# Mutating a minibinder against a GNAT family N-acetyltransferase

The target is a GNAT family N-acetyltransferase from the Terrabacteria group.

Target sequence: MKLEEIRERTPALLAKLVEVWEASVKATHHFLTEGERERIKTYVPLALQQVERLLAAWETPGKPLGFLGVSGDCLEMLFLSPQARCKGLGQRMLQRAIDEYGVTRLTVNQQNPQAVGFYRHMGFQITGSSPTDEQGGPYPLYAMSLPQGAPSPEGTSEKN

Starting binder: MPLPDDPADLGYVLMQLAELVARNPRQERFTATNRAGRPVTVSRATALREIFRAVREGYRFGEQ

Backbone model:
């Protein structure tokens, strides 16, 4: 397993990361219909092309296990294939983004409690929320941030 | 016009913005059309923020 910041975002590489996104979302975003997921899938290549920093984890060359994207101090994306979950990979990738890319904040859907738990384990704290808007608003969100001097989350593996 | 609050309108606008952003890498402002036929103009940064949000969070589009 190798962590690599992607310098050349070729169509072939991005297509493989879209597959990781799709497998991950099918396993974790049960609130989405198939139609909604397929629609969002059309945006994923653009998001992967436009995010400022893109880090991938490889099992072997050409076989991605996960990726994350960072813009500014914000974690924009973090996705793992289902087979790579609960093996400490998400923690290793996010820790590198914190240490090397300066990530301090993110948002997460309140309806994804596994992700919220993972980010809390990594030292993020909820600093804001949007209430549920059943009449037509977006999904409810938490804003999460690292406090100054957050402790290291070493010694415990989490899902993701 | 600002981005719509209504999820169906927002999804309709975001589909257009994603294509416009992809096709125009140096363009900094984009105009899409909402479901009522009115123009919605946003910055590239705003369009990207909403695209990243949709990919990360999942987003209900259309009538729920």

Nothing here is measured experimentally; all structures and binding effects are computational predictions.

## L10F+V21I+E50A+E57D

With L10F+V21I+E50A+E57D in place, predicted binding rises. On the binder's first helix, I21 keeps valine's contact with target L46 and also reaches target Q50. On the second, the shorter D57 gives up packing against target V108 but gains a backbone hydrogen bond to target N109. Binder F10 and A50 only graze target Q135. No single mutation can take the credit, and all four carry forward in the best design so far.

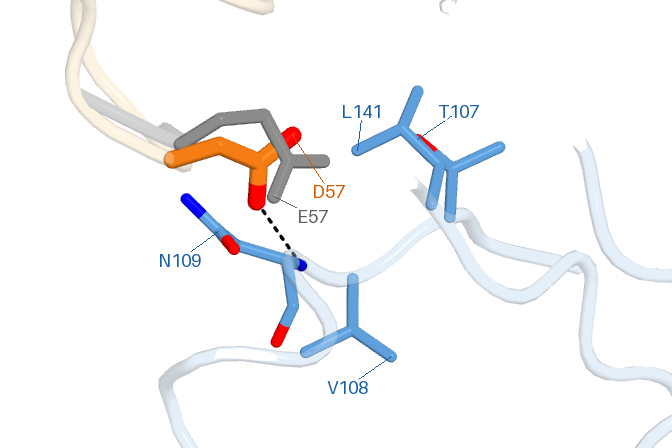
E57D near target T107, V108, N109 and L141, with the old side chain gray, the new one orange and target residues blue. Throughout, dashed lines are the polar contacts of just the one model drawn; the text goes by what most predictions agree on, which may be fewer bonds.

## V55F

What V55F does is sharply reduce predicted binding. Binder V55, on the second helix, nestles among target W21, Y43, V44, A47 and M77, while its backbone hydrogen-bonds to W21. With phenylalanine there, no reliable binding arrangement emerges. The pocket probably suits a compact hydrophobic group and lacks room for a ring, so valine stays.

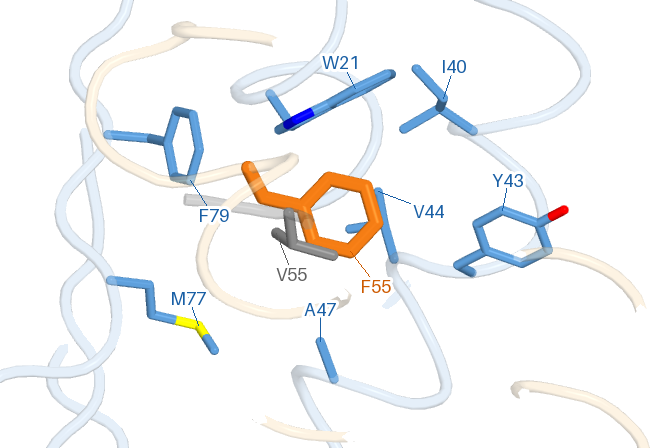
V55F among target W21, Y43, V44, A47 and M77.

## Y59R

Introduced into the binder, Y59R improves the predicted affinity. In the loop after the second helix, tyrosine lies against target G137, P138 and Y139. Arginine keeps the Y139 contact, adds a backbone hydrogen bond to it and reaches target F31.

Binder R53 also gains salt bridges to target E76 and E134, although binder R60 loses its bridge to target E36. A flexible, positive side chain plausibly suits this acidic neighborhood. Y59R joins the best design so far.

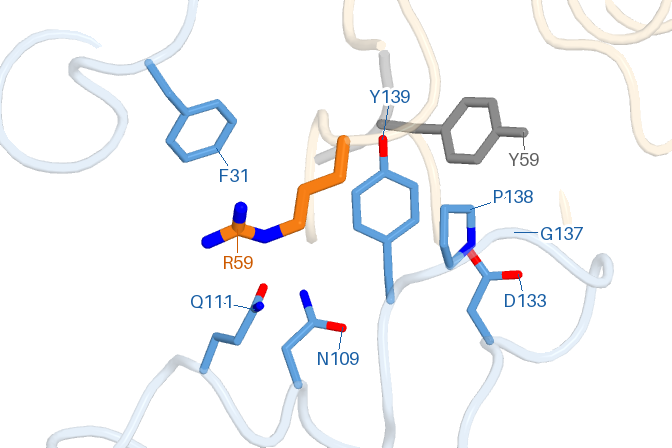
Y59R beside target F31, D133, G137, P138 and Y139.

## A50K

A50K, on the binder's second helix, greatly weakens predicted binding. Alanine sits against target Q135, whereas lysine only brushes it and forms no salt bridge with neighboring E134. Backbone hydrogen bonds from binder M15 to target Y43 and from binder R56 to target H29 also disappear. A close fit seems to matter more here than an added positive charge, and alanine is retained.

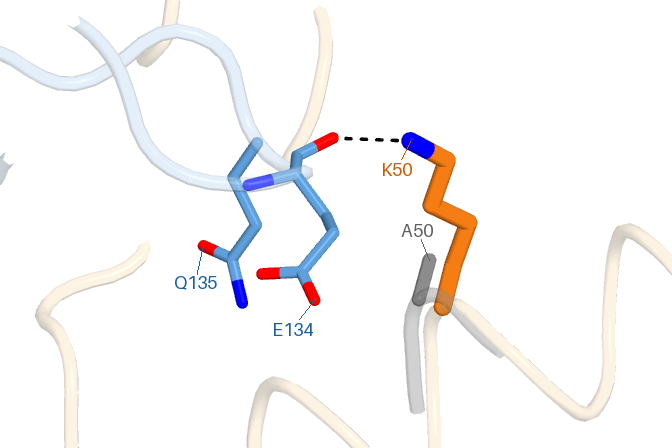
A50K next to target E134 and Q135.

## A18E

With A18E in place, predicted binding falls steeply. Binder A18, on the first helix, rests against target Y43. In the mutant the binder shifts position, leaving glutamate in faint contact with target F31 instead. A larger, charged side chain is probably hard to accommodate against the tyrosine ring. The mutation is dropped.

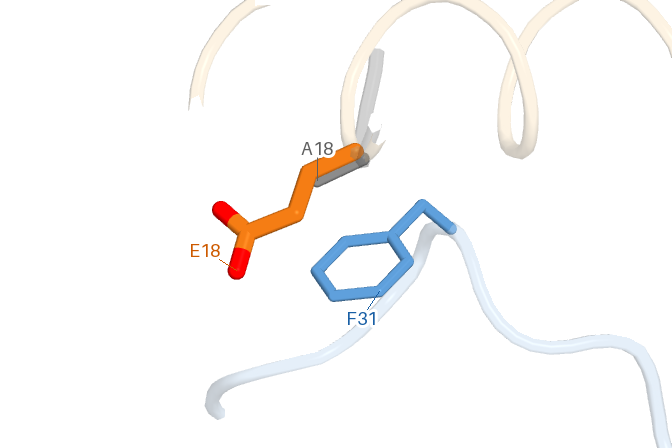
A18E and target F31, with the old binder laid onto the new pose.

## A54V+F61L

What A54V+F61L does is boost predicted binding. On the binder's second helix, valine turns alanine's marginal contact with target I40 into proper packing. In the following loop, leucine keeps phenylalanine's contacts with target R39, I40 and Y43 and adds a backbone hydrogen bond to R39.

Salt bridges also form from binder R59 to target D133 and from binder R60 to target E36, though some packing is lost elsewhere. The pair may fit the hydrophobic surface around target I40 better, but their separate contributions are unknown. Both enter the best design so far.

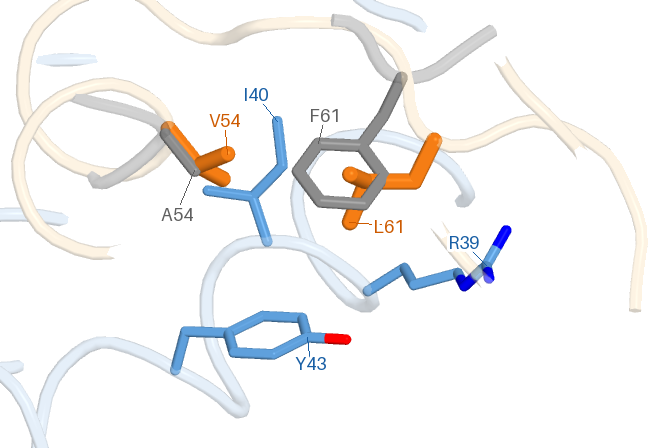
A54V and F61L against target R39, I40 and Y43.

## V55F with V54 and L61 present

Introduced into this updated binder, V55F severely compromises the predicted affinity. Valine's packing against target W21, Y43, V44 and A47 again gives way to a complex that cannot be modelled with confidence. The nearby changes apparently make no room for the ring, and valine remains.

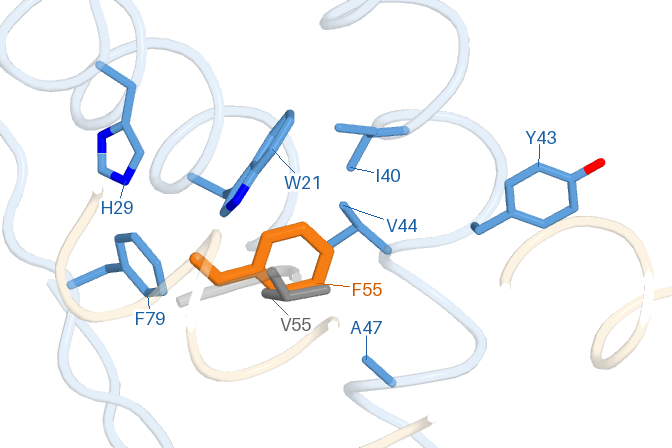
V55F surrounded by target W21, I40, Y43, V44 and A47.

## R59F+E63W

R59F+E63W, both in the binder's C-terminal loop, weakens predicted binding. Phenylalanine still lies against target Y139 but cannot replace arginine's salt bridge to target D133, and binder R53 loses its bridge to target E76. Tryptophan merely skims target E36 and R39, adding little over glutamate. The lost charge pairing is a plausible cause, though E63W may contribute. Neither is kept.

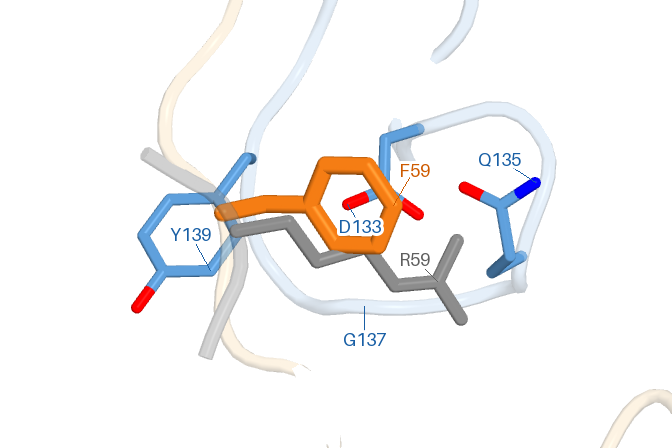
R59F near target D133, Q135, G137 and Y139.

## A50Y+F52S+V55I+L61Y

With A50Y+F52S+V55I+L61Y in place, predicted binding drops sharply. Binder F52, on the second helix, normally covers target A47, V51, E76 and M77; serine is left with only tenuous contact to the last two. Binder Y61 loses leucine's hold on target R39, I40 and Y43.

Binder I55 stays in the pocket with altered packing, and binder Y50 gains a hydrogen bond to target Q135. That new bond probably cannot offset so much lost hydrophobic contact, although no mutation is isolated here. The mutant is discarded.

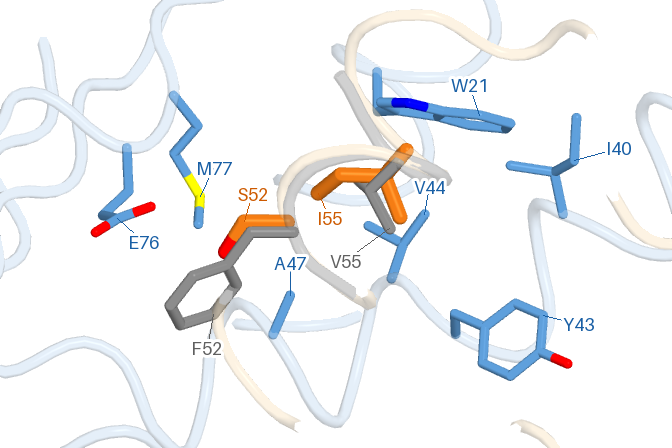
V55I and F52S near target W21, Y43, V44, A47, E76 and M77.

## M15F+Q64M

What M15F+Q64M does, basically, is leave predicted binding as it was. Binder position 15, on the first helix, hydrogen-bonds to target Y43 through its backbone, which either side chain allows. At the binder's tip, methionine touches target R39 more lightly than glutamine does, with little apparent cost. Neither mutation is carried forward.

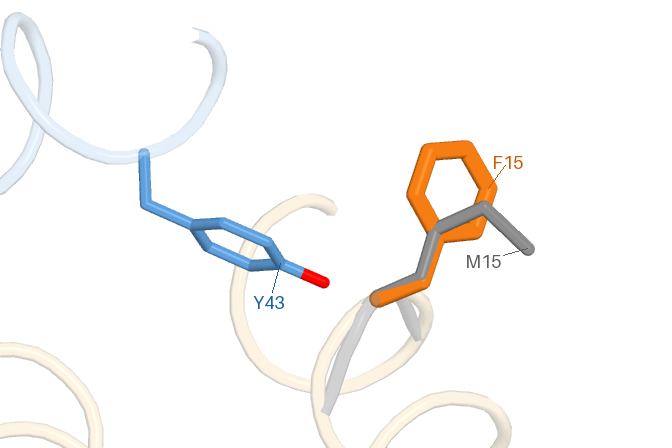
M15F beside target Y43.

## F52P

Introduced into the binder, F52P gives a much poorer predicted affinity. The ring covering target A47, V51, E76 and M77 is gone, and no dependable complex is predicted. Proline also lacks the backbone NH needed for helical hydrogen bonding, so it may distort the helix that carries much of the interface. Phenylalanine stays.

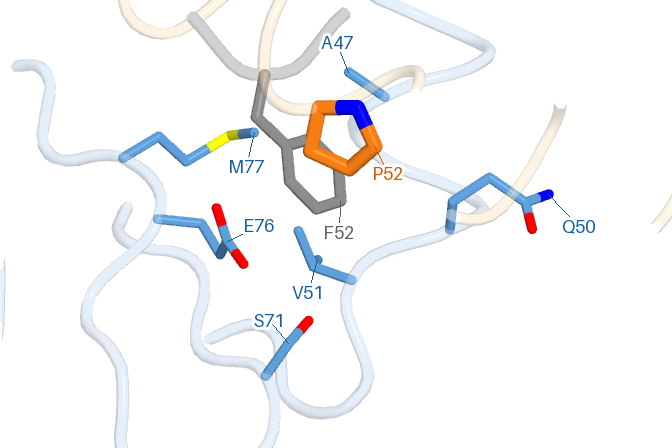
F52P facing target A47, V51, E76 and M77.

## L14M+I21T+V54L+R59L

L14M+I21T+V54L+R59L, spread over both binder helices and the C-terminal loop, substantially weakens predicted binding. Binder M14 has less contact with target Y43 than leucine does, and binder T21 trades packing against target L46 and Q50 for a hydrogen bond to Q50. Binder L54 reaches Y43 as well as target I40. Binder L59 lies against target P138 and Y139 but forfeits the salt bridge to D133.

The losses in first-helix packing and charge pairing may outweigh the new contacts, but the individual effects cannot be separated. All four are dropped.

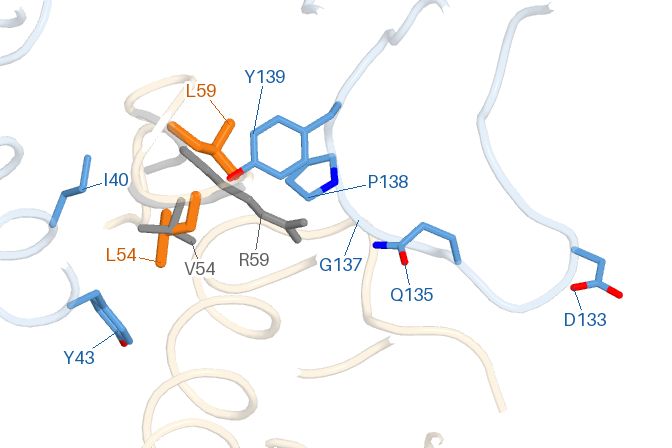
R59L and V54L near target I40, Y43, D133, P138 and Y139.

## L48I

With L48I in place, predicted binding stays about level. Leucine and isoleucine both rest against target Q50 from the binder's second helix. Some packing appears elsewhere, while binder E63 comes close to the like-charged target E36. Position 48 seems to accept either branching pattern, and the best design so far keeps leucine.

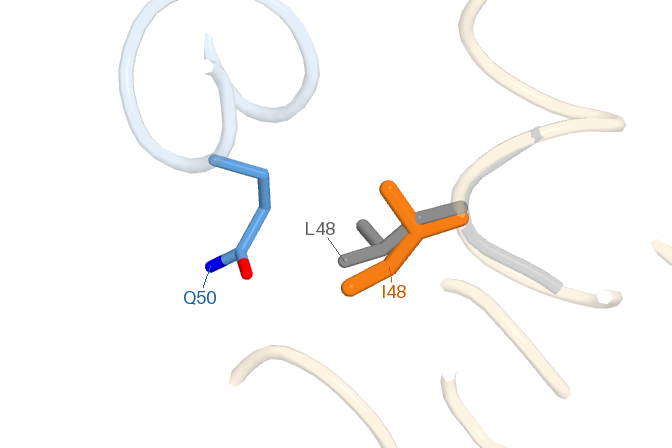
L48I against target Q50.

## E63D

What E63D does to predicted binding is very little. Near the binder's C-terminus, both acidic side chains make only glancing contact with target R39, so shortening this one probably sacrifices little. Glutamate is retained.

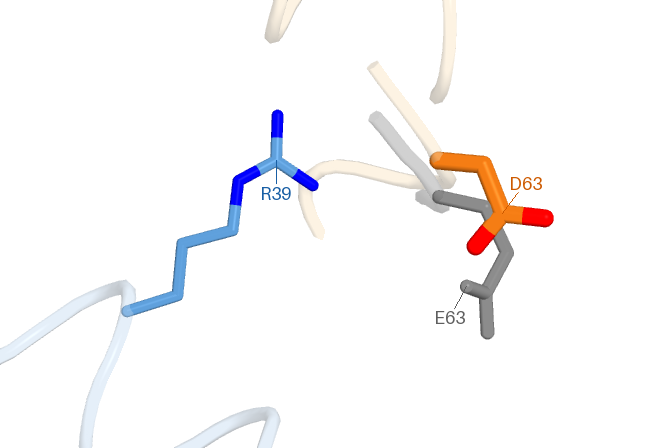
E63D near target R39.

## F52Y

Introduced into the binder, F52Y roughly conserves the predicted affinity. Tyrosine preserves the packing against target A47, V51, E76 and M77 and adds hydrogen bonds to the backbone of target Q50 and V51, while binder V55 loses contact with A47. The shared ring seems to be what counts; the new bonds may only repay the cost of taking the hydroxyl out of water. Phenylalanine remains.

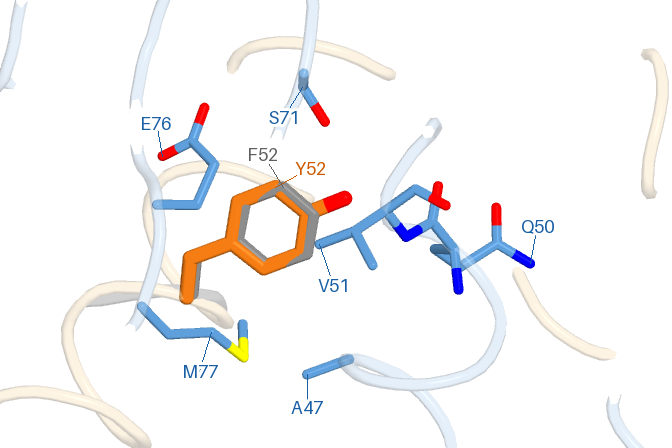
F52Y among target A47, Q50, V51, E76 and M77.

## A50Y+F52K+V55Y+R60L

A50Y+F52K+V55Y+R60L, in the binder's second helix and following loop, severely weakens predicted binding. No trustworthy arrangement emerges, so new contacts cannot be read. The mutant enlarges two small side chains, puts a charge in place of the ring at position 52 and removes the arginine that pairs with target E36. Given V55F, the ring at position 55 might be enough to explain the result. Nothing carries forward.

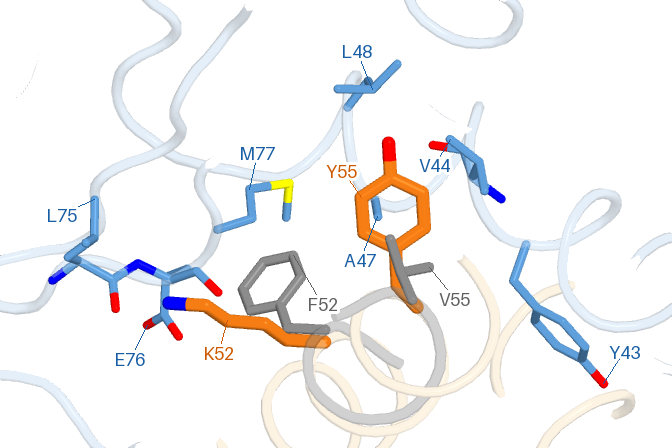
V55Y and F52K near target Y43, V44, A47, E76 and M77, with the mutant laid onto the earlier design's pose.

## G58A

With G58A in place, predicted binding holds roughly steady. Just past the binder's second helix, glycine makes only fleeting contact with target H29, F31, L32 and I40, whereas alanine settles against target V25 and H29. However, binder V54 loses its packing with target I40, and binder V55 with target W21. Gains and losses appear to cancel, and glycine stays.

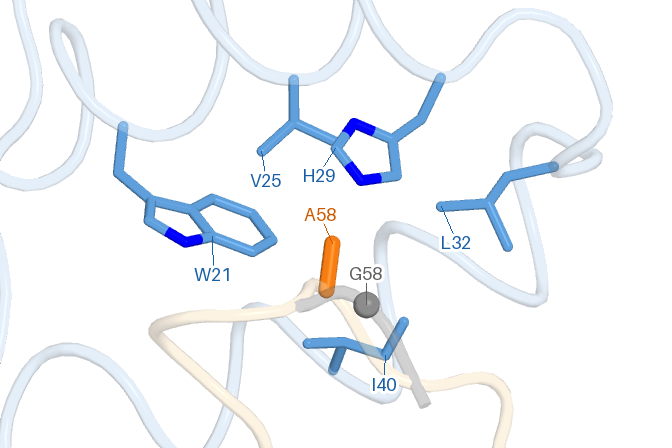
G58A near target W21, V25, H29, L32 and I40.

## P2A+L3V+R56E+R60E

What P2A+L3V+R56E+R60E does is greatly reduce predicted binding. Binder positions 2 and 3 have little or no target contact either way. On the second helix, R56E replaces hydrogen bonds to target T107 with one to the backbone of target L78. In the loop, R60E loses the salt bridge to target E36 and the hydrogen bond to the backbone of target F31.

The binder shifts, and its R53 separates from target E76. Reversing two charges against an acidic surface is the likeliest cause, though neither is tested alone. The mutant is set aside.

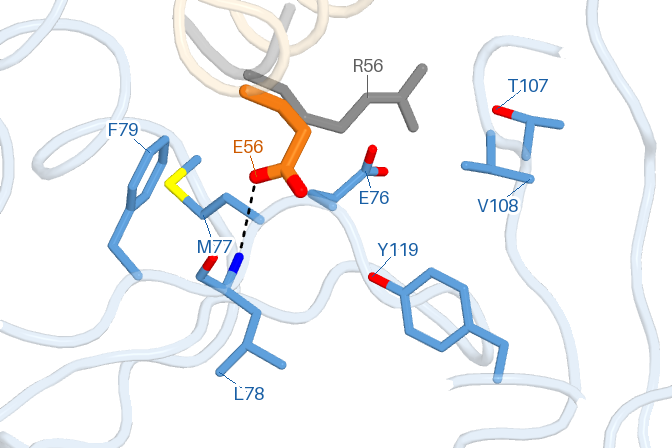
R56E near target E76, L78, F79 and T107.

## The final design and what the target favors

The best design overall carries L10F+V21I+E50A+A54V+E57D+Y59R+F61L. It is predicted to bind far better than the starting binder, with a confidently modelled interface.

Final binder: MPLPDDPADFGYVLMQLAELIARNPRQERFTATNRAGRPVTVSRATALRAIFRVVRDGRRLGEQ

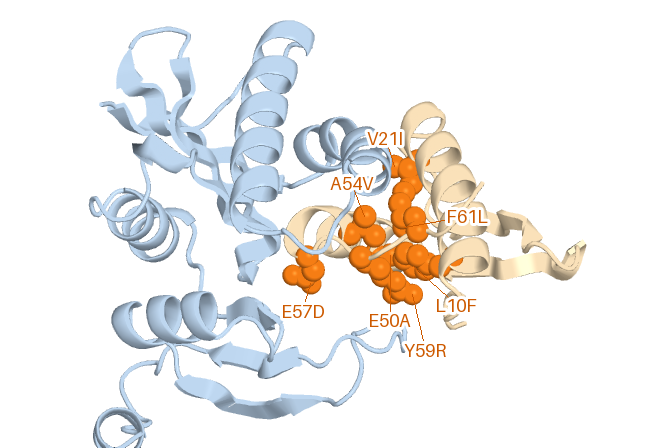
The final complex, with the target pale blue, the binder pale orange and side chains that differ from the start as orange spheres.

The predictions favor a closely fitted hydrophobic center. Binder position 55 suits valine, in the pocket formed by target W21, Y43, V44 and A47. Position 52 suits phenylalanine or tyrosine, covering target A47, V51, E76 and M77. Binder V54 and L61 are favored as a pair around target I40. On the first helix, binder L14 and A18 meet target Y43, and binder I21 meets target L46 and Q50.

Around this center, the predictions favor arginines: binder R53 pairs with target E76 and E134, binder R59 with target D133 and binder R60 with target E36, while binder R56 hydrogen-bonds to target T107. The evidence is most direct for R59, the only one of these introduced alone.

The predictions argue against a ring at binder position 55, proline at 52, and replacing the alanines at 18 and 50 with long charged side chains. Mutants that remove the ring at 52 or the arginines at 56, 59 or 60 also fare poorly. The substitutions tested at binder positions 15, 48, 58 and 64, along with E63D, are tolerated but offer no predicted gain.